Researcher: A phenylalanine lies among charged side chains at this site on the target, a four helix bundle protein from Anaerolineae. The binder is a nanobody, and both chains are numbered sequentially.

Target: MAKGDELEDRLIDFAVAVLDLCDKLPPTAAGRHVEDQLLRSGTAPAPHYSEARSAESKRDFVHKLRLALKEMNESKVWLKIVVRRNMAPVDEASALLTESQELARILYASIQTTQGRRPNSSDH

Starting nanobody: EVQLVESGGGLVQTGGSLRLSCTASGSISIFYLSGWYRQVPGTQYELVAGIVGDRNIIYEDSVKGRFTISRDNAKNTLYLQMNSLKPEDTGMYYCAGLILRTVSVSWGQGTQVTVSS

A model of the two together, with the target as the first chain:
């Protein structure tokens, strides 16, 4: 599988896992609220990143990555809520939260690297 | 750890051409985002050209049409063909790449490009 496709595939897999998790939320007002928010935020990063892959300028690329990161950060918050409120199976919700954090780190690092920011590196 | 070594810099007259090469100590395909950056004195680094994944290419507006980035995975080498060079292209050029799995960036030591009038 091509390397650029790897991140897109992870974002798509994340979106699918969000859909699966949302099917397990309680049929309550709280569950429906979280479902509505998490479905939107968790499925948006993949298409934003797909649009970034078509960018021809640094500015457009960074803009699209920022949109994906914004939605991923929101998804992370909703997943924290799901975990703290025990609204879905804990092992599934916690794994998805962990993936959201890693994907956010990747999107952030992509933005910083594209903008020429050299992070402090430690290879210890 | 993947090391990056740049070459091909030098002194060239306005309108001239240079080809920069960046050779990786391992597979260059490990980089999700790889590219060429330049630093002019007293400024931040500026992405000049980048490859995202296998084929998505981005350029800084000021070099589009003059510079061409390419990658040869078999040789583990990233190239920057710089044509129609201008004095404002003068700077230190660095190769860098972001590794997706570790969320880490490798940077080369740089190669000087100087464009004279």
């Amino acid at each position: 599988m091509a390397k650029g496709d790897e991140l897109e595939d992870r974002l798509i897999d994340f979106a699918v896992a969000v859909l699966d998790l949302c099917d397990k939320l309680p049929p309550t007002a709280a569950g429906r609220h979280v479902e509505d928010q998490l479905l939107r935020s968790g499925t948006a990063p993949a298409p934003h990143y797909s649009e970034a892959r078509s960018a021809e300028s640094k500015r457009d690329f960074v803009h699209k990555l920022r949109l994906a990161l914004k939605e991923m950060n929101e998804s992370k918050v909703w997943l924290k809520i799901v975990v703290r409120r025990n609204m879905a199976p804990v092992d599934e919700a916690s794994a998805l939260l962990t993936e959201s954090q890693e994907l956010a780190r990747i999107l952030y690092a992509s933005i910083q690297t594209t903008q020429g920011r050299r992070p402090n590196s430690s290879d210890h | 750890e993947v090391q990056l070594v740049e070459s091909g810099g030098g002194l060239v007259q306005t309108g001239g051409s240079l080809r920069l090469s960046c050779t990786a100590s391992g597979s260059i395909s490990i980089f999700y985002l790889s590219g060429w950056y330049r630093q002019v004195p007293g400024t931040q680094y500026e992405l000049v050209a980048g490859i995202v994944g296998d084929r998505n290419i981005i350029y800084e507006d000021s070099v589009k049409g003059r510079f061409t980035i390419s990658r040869d995975n078999a040789k583990n080498t990233l190239y920057l063909q710089m044509n129609s060079l201008k004095p404002e292209d003068t700077g230190m050029y660095y190769c860098a790449g972001l590794i997706l799995r570790t969320v880490s960036v490798s940077w080369g030591q740089g190669t000087q490009v100087t464009v004279s009038s």

Modeller: All structures and effects on binding here are computed, not measured. Mutations are always in the nanobody, and the contact partners I name belong to the target unless I say otherwise. Each variant is built on the incumbent, the best design so far, and compared with it.

Researcher: What about leucine 33 to alanine in CDR1, with leucine 98 to phenylalanine in CDR3? Leu33 rests against Thr113 and Thr114, and Leu98 against Ala109 and Ser110.

Modeller: The pair is predicted to destabilize the complex. Ala33 makes no lasting contact, while Phe98 meets Ile106 and Ala109. Uncovering the threonines may be costly, but either mutation could be responsible.

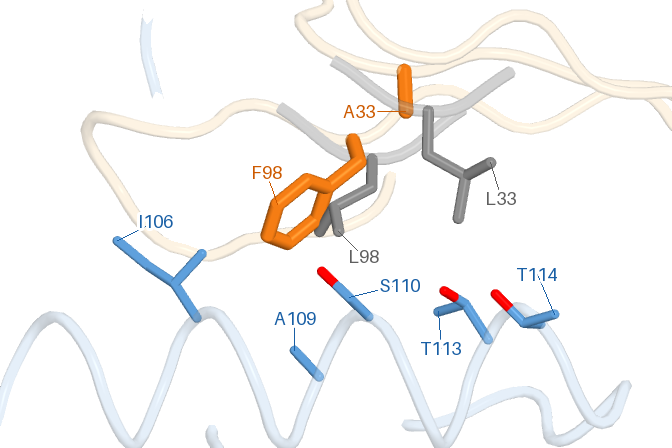
Leucine 33 to alanine and leucine 98 to phenylalanine, with old side chains gray, new ones orange, and target residues, including Ala109 and Thr113, blue. Here and below, any dashes link polar atoms that lie close in one sampled model; the discussion ignores those that don't recur across predictions.

Researcher: And leucine 100 to tryptophan with valine 105 to threonine, both in CDR3? Leu100 contacts Glu6, Leu7 and Ile106; Val105 grazes Thr113.

Modeller: They are predicted to be tolerated, without gain, so the incumbent stays. Trp100 adds Arg10, and Thr105 brushes Thr113 and Pro119. There seems to be room for a large ring.

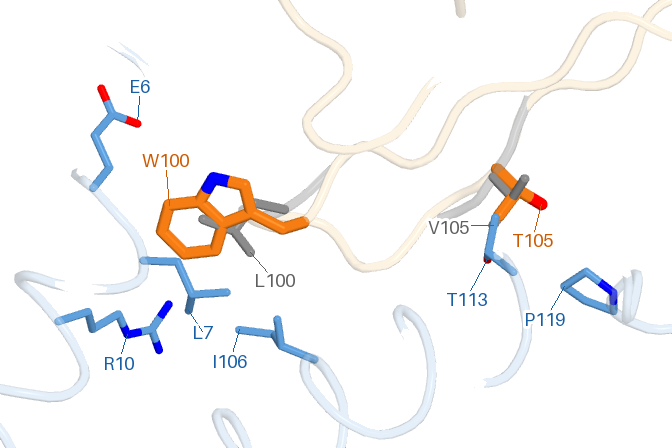
Leucine 100 to tryptophan and valine 105 to threonine, with target Leu7, Arg10, Ile106 and Thr113.

Researcher: In CDR2, Asn56 lies against Arg53 and hydrogen bonds to its backbone. What does asparagine 56 to leucine do?

Modeller: It is predicted to stabilize the complex and becomes the incumbent. Leu56 gives up the hydrogen bond but touches both Arg53 and Phe61. Burying nonpolar surface against an arginine's carbon chain and an aromatic ring probably repays the loss.

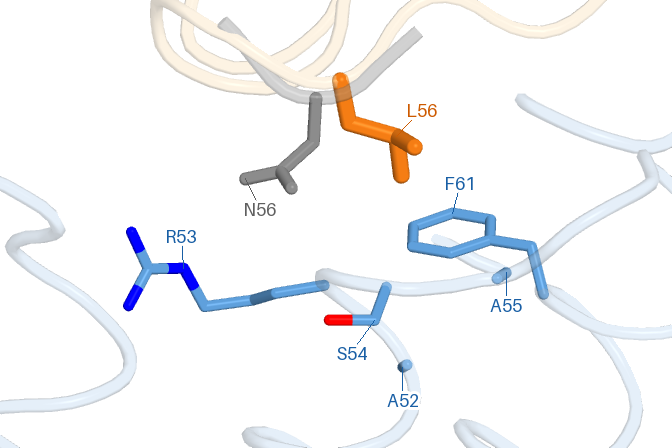
Asparagine 56 to leucine, with target Arg53 and Phe61.

Researcher: Take tyrosine 32 to leucine in CDR1, with valine 103 to tyrosine in CDR3. Tyr32 touches Leu7 and Tyr49, hydrogen bonding to the latter, and Val103 sits against Arg105 and Ile106.

Modeller: Predicted binding is about the same, and neither is kept. Leu32 contacts Lys3 and Leu7, while Tyr103 retains the valine's partners. Both could be neutral, or their effects could cancel.

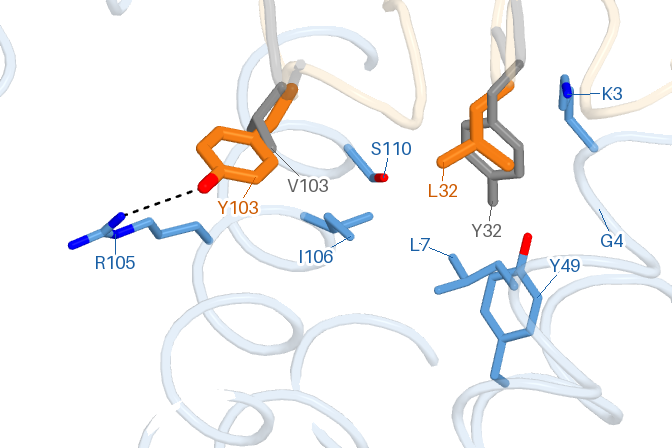
Tyrosine 32 to leucine and valine 103 to tyrosine, with target Lys3, Leu7, Tyr49, Arg105 and Ile106.

Researcher: With Leu56 spanning Arg53 and Phe61, how does leucine 56 to valine fare?

Modeller: That variant is expected to be a weaker binder. Valine holds Arg53 but loses Phe61, presumably because it is one carbon shorter.

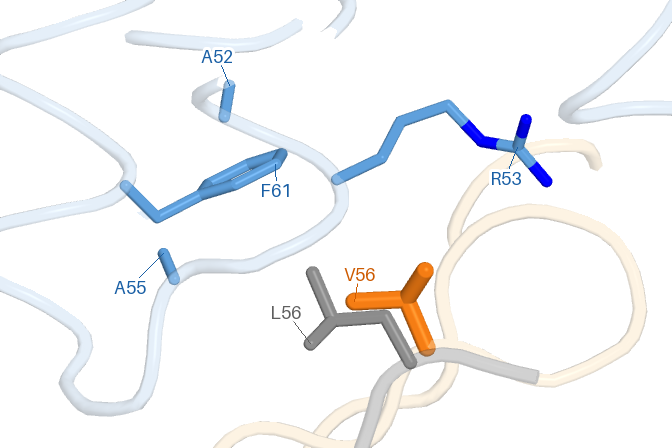
Leucine 56 to valine, with target Arg53 and Phe61.

Researcher: Suppose we combine leucine 33 to tyrosine, against Thr113 and Thr114, with valine 103 to tyrosine, against Arg105 and Ile106.

Modeller: The combination is predicted to be severely damaging. Both tyrosines keep those partners, Tyr33 adding a hydrogen bond to Thr114 and Tyr103 one to Arg105. The nanobody's Leu47 loses a backbone hydrogen bond to Lys58, but the contacts hardly explain so large a drop. Since Tyr103 appeared in a tolerated variant, I suspect the bulk at 33.

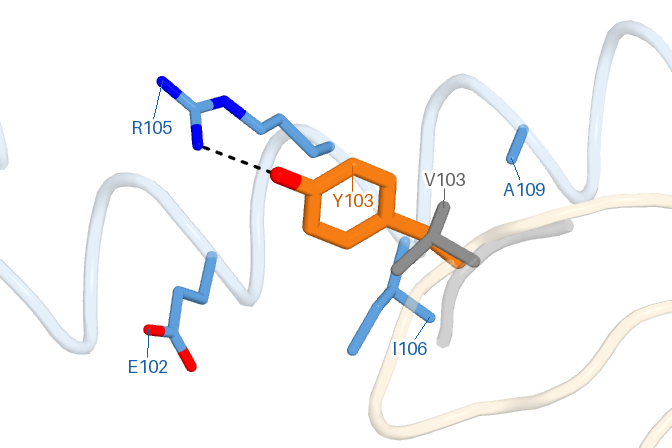
Valine 103 to tyrosine, with target Arg105 and Ile106.

Researcher: What about valine 105 to threonine alone, where the valine only skims Thr113?

Modeller: This is predicted to be advantageous and joins Leu56 in the incumbent. Thr105 lightly touches Thr113 and Pro119, and the nanobody's Lys64 gains a hydrogen bond to the Glu56 backbone. A hydroxyl may suit this edge of the interface, though such light contact leaves the reason uncertain.

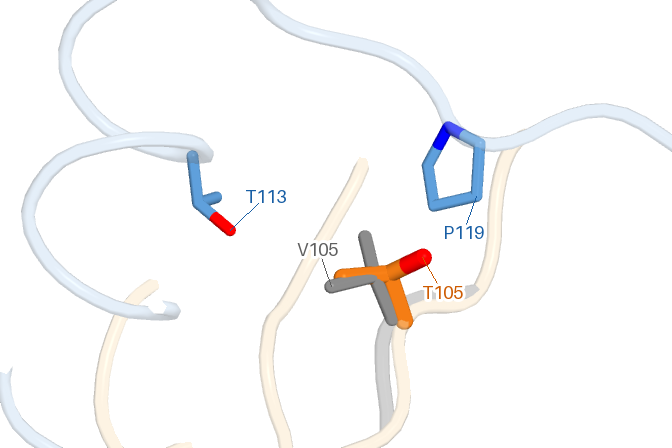
Valine 105 to threonine, with target Thr113 and Pro119.

Researcher: Return to Leu56, on Arg53 and Phe61. What follows from leucine 56 to serine?

Modeller: Serine is predicted to destabilize the complex. It restores the hydrogen bond to the Arg53 backbone but loses the leucine's packing, which appears to be worth more.

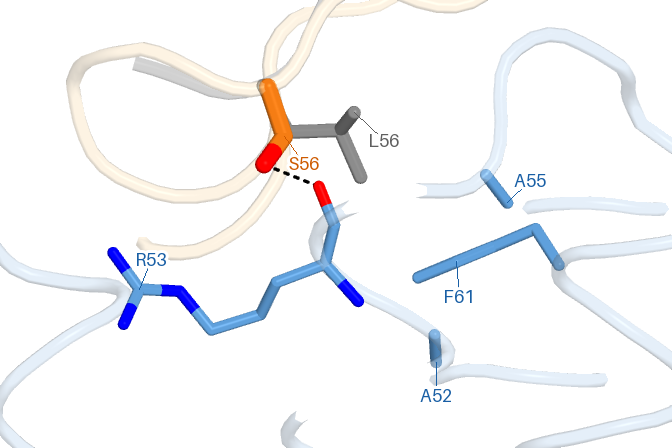
Leucine 56 to serine, with target Arg53 and Phe61.

Researcher: And leucine 56 to alanine, starting from those same contacts?

Modeller: A weaker binder is expected. Ala56 reaches only Arg53, suggesting that nonpolar character needs length to go with it.

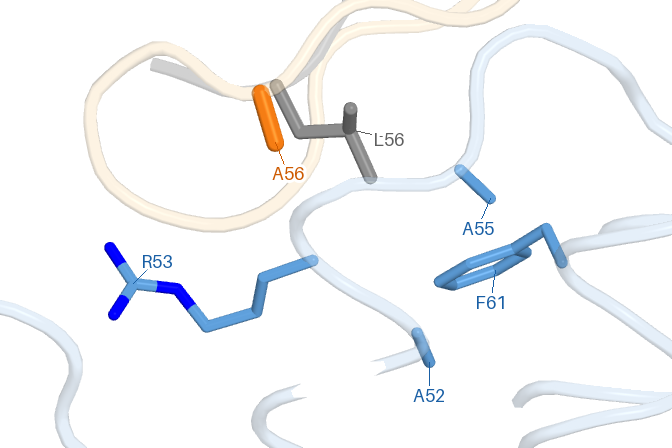
Leucine 56 to alanine, with target Arg53 and Phe61.

Researcher: Consider tyrosine 32 to leucine with glycine 53 to serine in CDR2. Tyr32 contacts Leu7 and hydrogen bonds to Tyr49; Gly53 just brushes Asp5.

Modeller: This variant is expected to be a stronger binder, and both mutations carry forward. Leu32 lies against Lys3 and Leu7, and Ser53 grazes Ala2, Gly4 and the target's Arg53. Elsewhere in the nanobody, Leu56 now rests on Arg53 and Ala55, Leu100 reaches Lys3, and Thr105 hydrogen bonds to Thr113. The fit may be closer overall, but neither mutation can be credited alone.

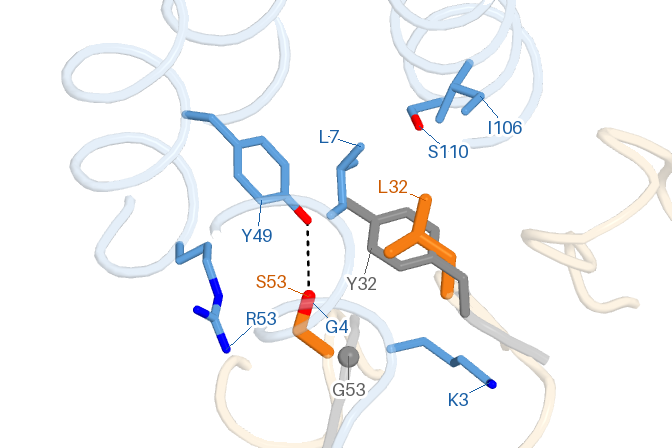
Tyrosine 32 to leucine and glycine 53 to serine, with target Lys3, Gly4, Leu7 and Arg53.

Researcher: With Leu32 on Lys3 and Leu7, what does leucine 32 to glycine do?

Modeller: It is predicted to destabilize the complex greatly. Gly32 has no persistent contact, and the nanobody's Leu100 loses Lys3. Removing the side chain probably uncovers a nonpolar patch and may loosen the loop.

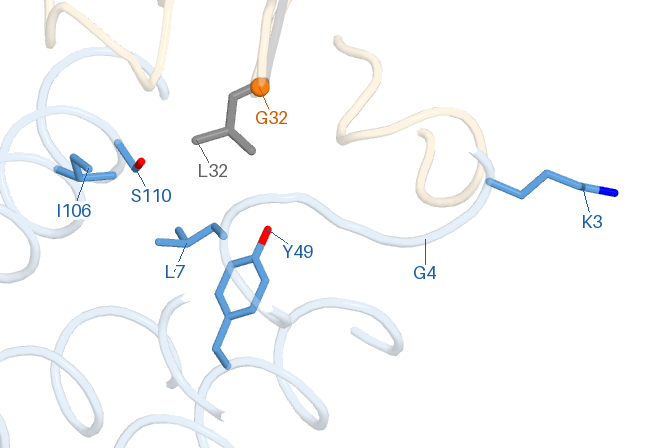
Leucine 32 to glycine, with target Lys3 and Leu7.

Researcher: How about arginine 55 to histidine in CDR2, with leucine 98 to lysine? Arg55 forms a salt bridge with Asp5 while lying against the like-charged Arg53. Leu98 covers Ala109, Ser110 and Thr113.

Modeller: Together they are predicted to be highly damaging. No reliable binding arrangement emerges, so I cannot describe new contacts. Burying lysine's charge against uncharged residues is a plausible cause, though the histidine could contribute.

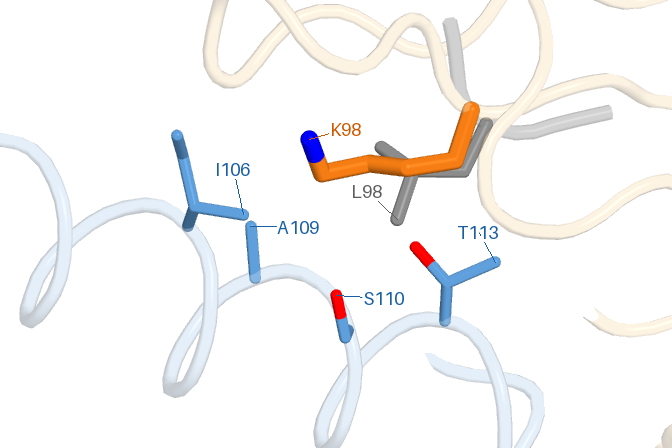
Leucine 98 to lysine, with target Ala109, Ser110 and Thr113.

Researcher: And arginine 55 to glutamate, reversing the charge beside Asp5 and Arg53?

Modeller: The reversal is predicted to be tolerated, leaving the incumbent in place. Glu55 forms a salt bridge with Arg53 instead. With both charges nearby, either sign apparently finds a partner.

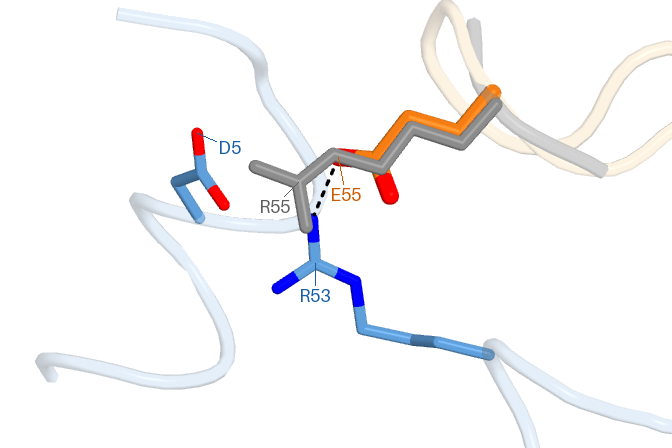
Arginine 55 to glutamate, with target Asp5 and Arg53.

Researcher: What of leucine 32 to aspartate with serine 53 to threonine? Leu32 sits on Lys3 and Leu7, and Ser53 skims Ala2, Gly4 and Arg53.

Modeller: That is expected to be a much weaker binder. Thr53 settles against Lys3 and Gly4, but Asp32 only grazes them and leaves Leu7. A short, charged side chain probably suits that patch poorly, although the threonine's share is unknown.

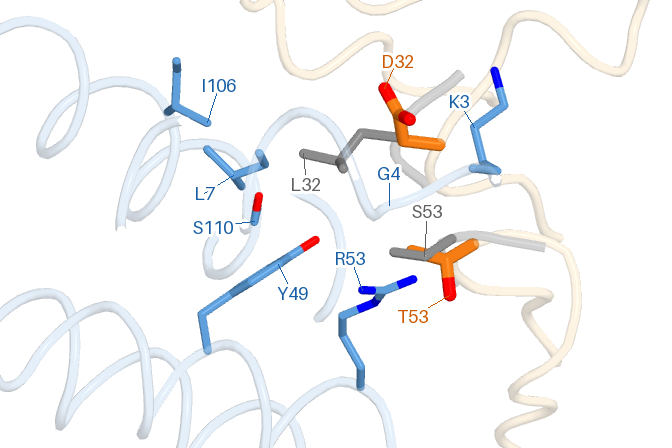
Leucine 32 to aspartate and serine 53 to threonine, with target Lys3, Gly4 and Leu7.

Researcher: Consider arginine 55 to glutamine, beside Asp5 and Arg53, with valine 103 to asparagine, against Arg105 and Ile106.

Modeller: The pair is predicted to be neutral and is not kept. Gln55 hydrogen bonds to Arg53, while Asn103 bonds to the Arg105 backbone and still touches Ile106. These polar contacts may offset those lost.

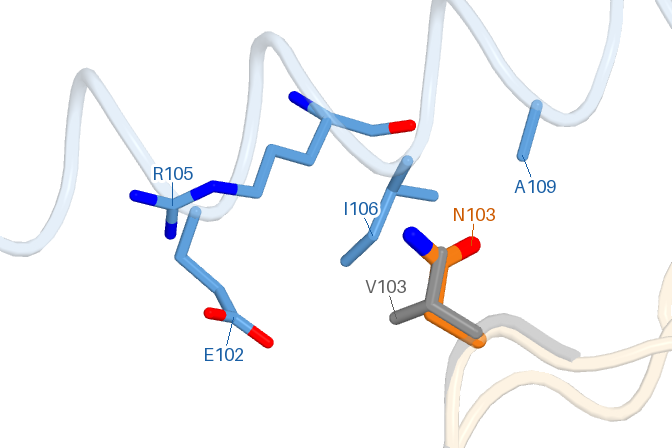
Valine 103 to asparagine, with target Arg105 and Ile106.

Researcher: Leu56 currently touches Arg53 and Ala55. What about leucine 56 to glycine?

Modeller: Glycine is predicted to be damaging. It scarcely meets Arg53, and the nanobody's Leu32 and Leu100 both lose Lys3. The leucine may help seat the neighboring loops too.

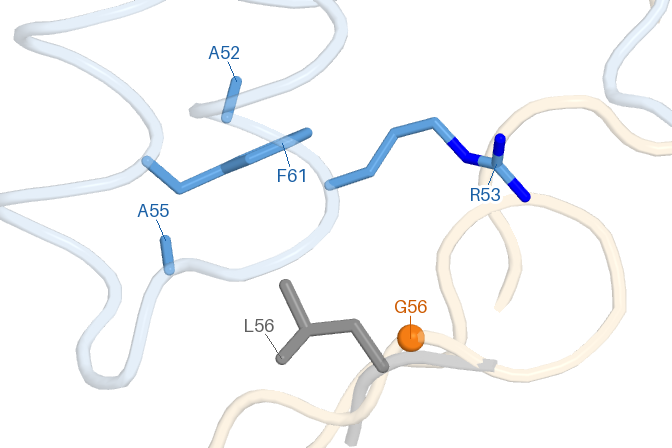
Leucine 56 to glycine, with target Arg53 and Ala55.

Researcher: And aspartate 54 to glutamate with arginine 55 to glutamate? Asp54, in CDR2, brushes Ala2; Arg55 pairs with Asp5 and leans on Arg53.

Modeller: Predicted binding is essentially unchanged, so the incumbent stands. Glu54 contacts Ala2 and forms a salt bridge with Arg53 but sits near the like-charged Asp5, while Glu55 finds no stable partner. Gains and losses seem to balance.

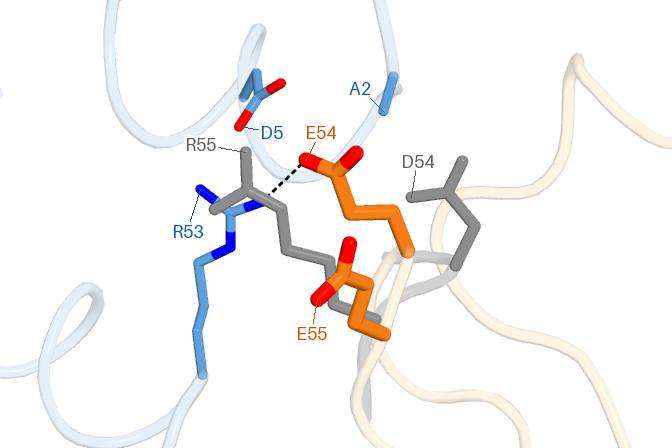
Aspartate 54 to glutamate and arginine 55 to glutamate, with target Ala2, Asp5 and Arg53.

Researcher: Which design comes out best overall?

Modeller: The one with Leu32, Ser53, Leu56 and Thr105. It is expected to be a far stronger binder than the start, and its interface is modelled with confidence.

Final nanobody: EVQLVESGGGLVQTGGSLRLSCTASGSISIFLLSGWYRQVPGTQYELVAGIVSDRLIIYEDSVKGRFTISRDNAKNTLYLQMNSLKPEDTGMYYCAGLILRTVSTSWGQGTQVTVSS

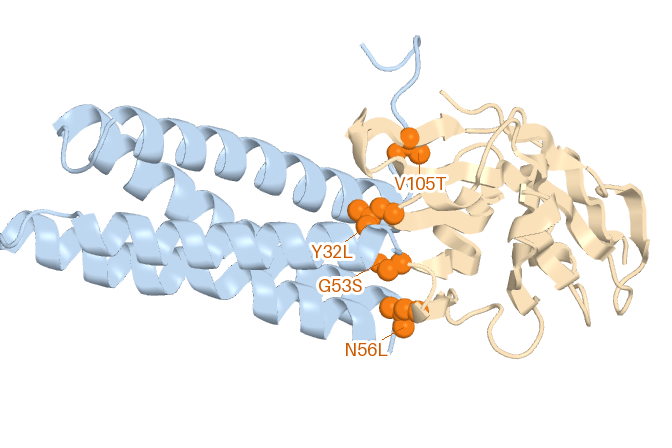
The final complex, with the target pale blue, the nanobody pale orange, and side chains that differ from the start as orange spheres.

Researcher: What does this target want from a binder?

Modeller: The predictions favor leucine-sized nonpolar side chains at 32, against Lys3 and Leu7, and at 56, along Arg53. They favor threonine at 105, beside Thr113, and serine at 53 in company with Leu32. Leucines at 33 and 98 seem worth keeping over the stretch from Ala109 to Thr114, though they were changed only in paired mutations.

The nanobody's framework also contributes in the model: Tyr37 hydrogen bonds to Thr113, Tyr45 and Trp107 meet Arg118, and Leu47 and Glu60 hold Lys58. These were never varied. Position 55 accepts either charge, and 54, 100 and 103 appear permissive.

The predictions argue against shortening 56 or stripping the side chain from 32 and, less certainly, against charge at 32 or 98 and a much smaller or larger residue at 33. They give little reason to trade good nonpolar packing for a hydrogen bond.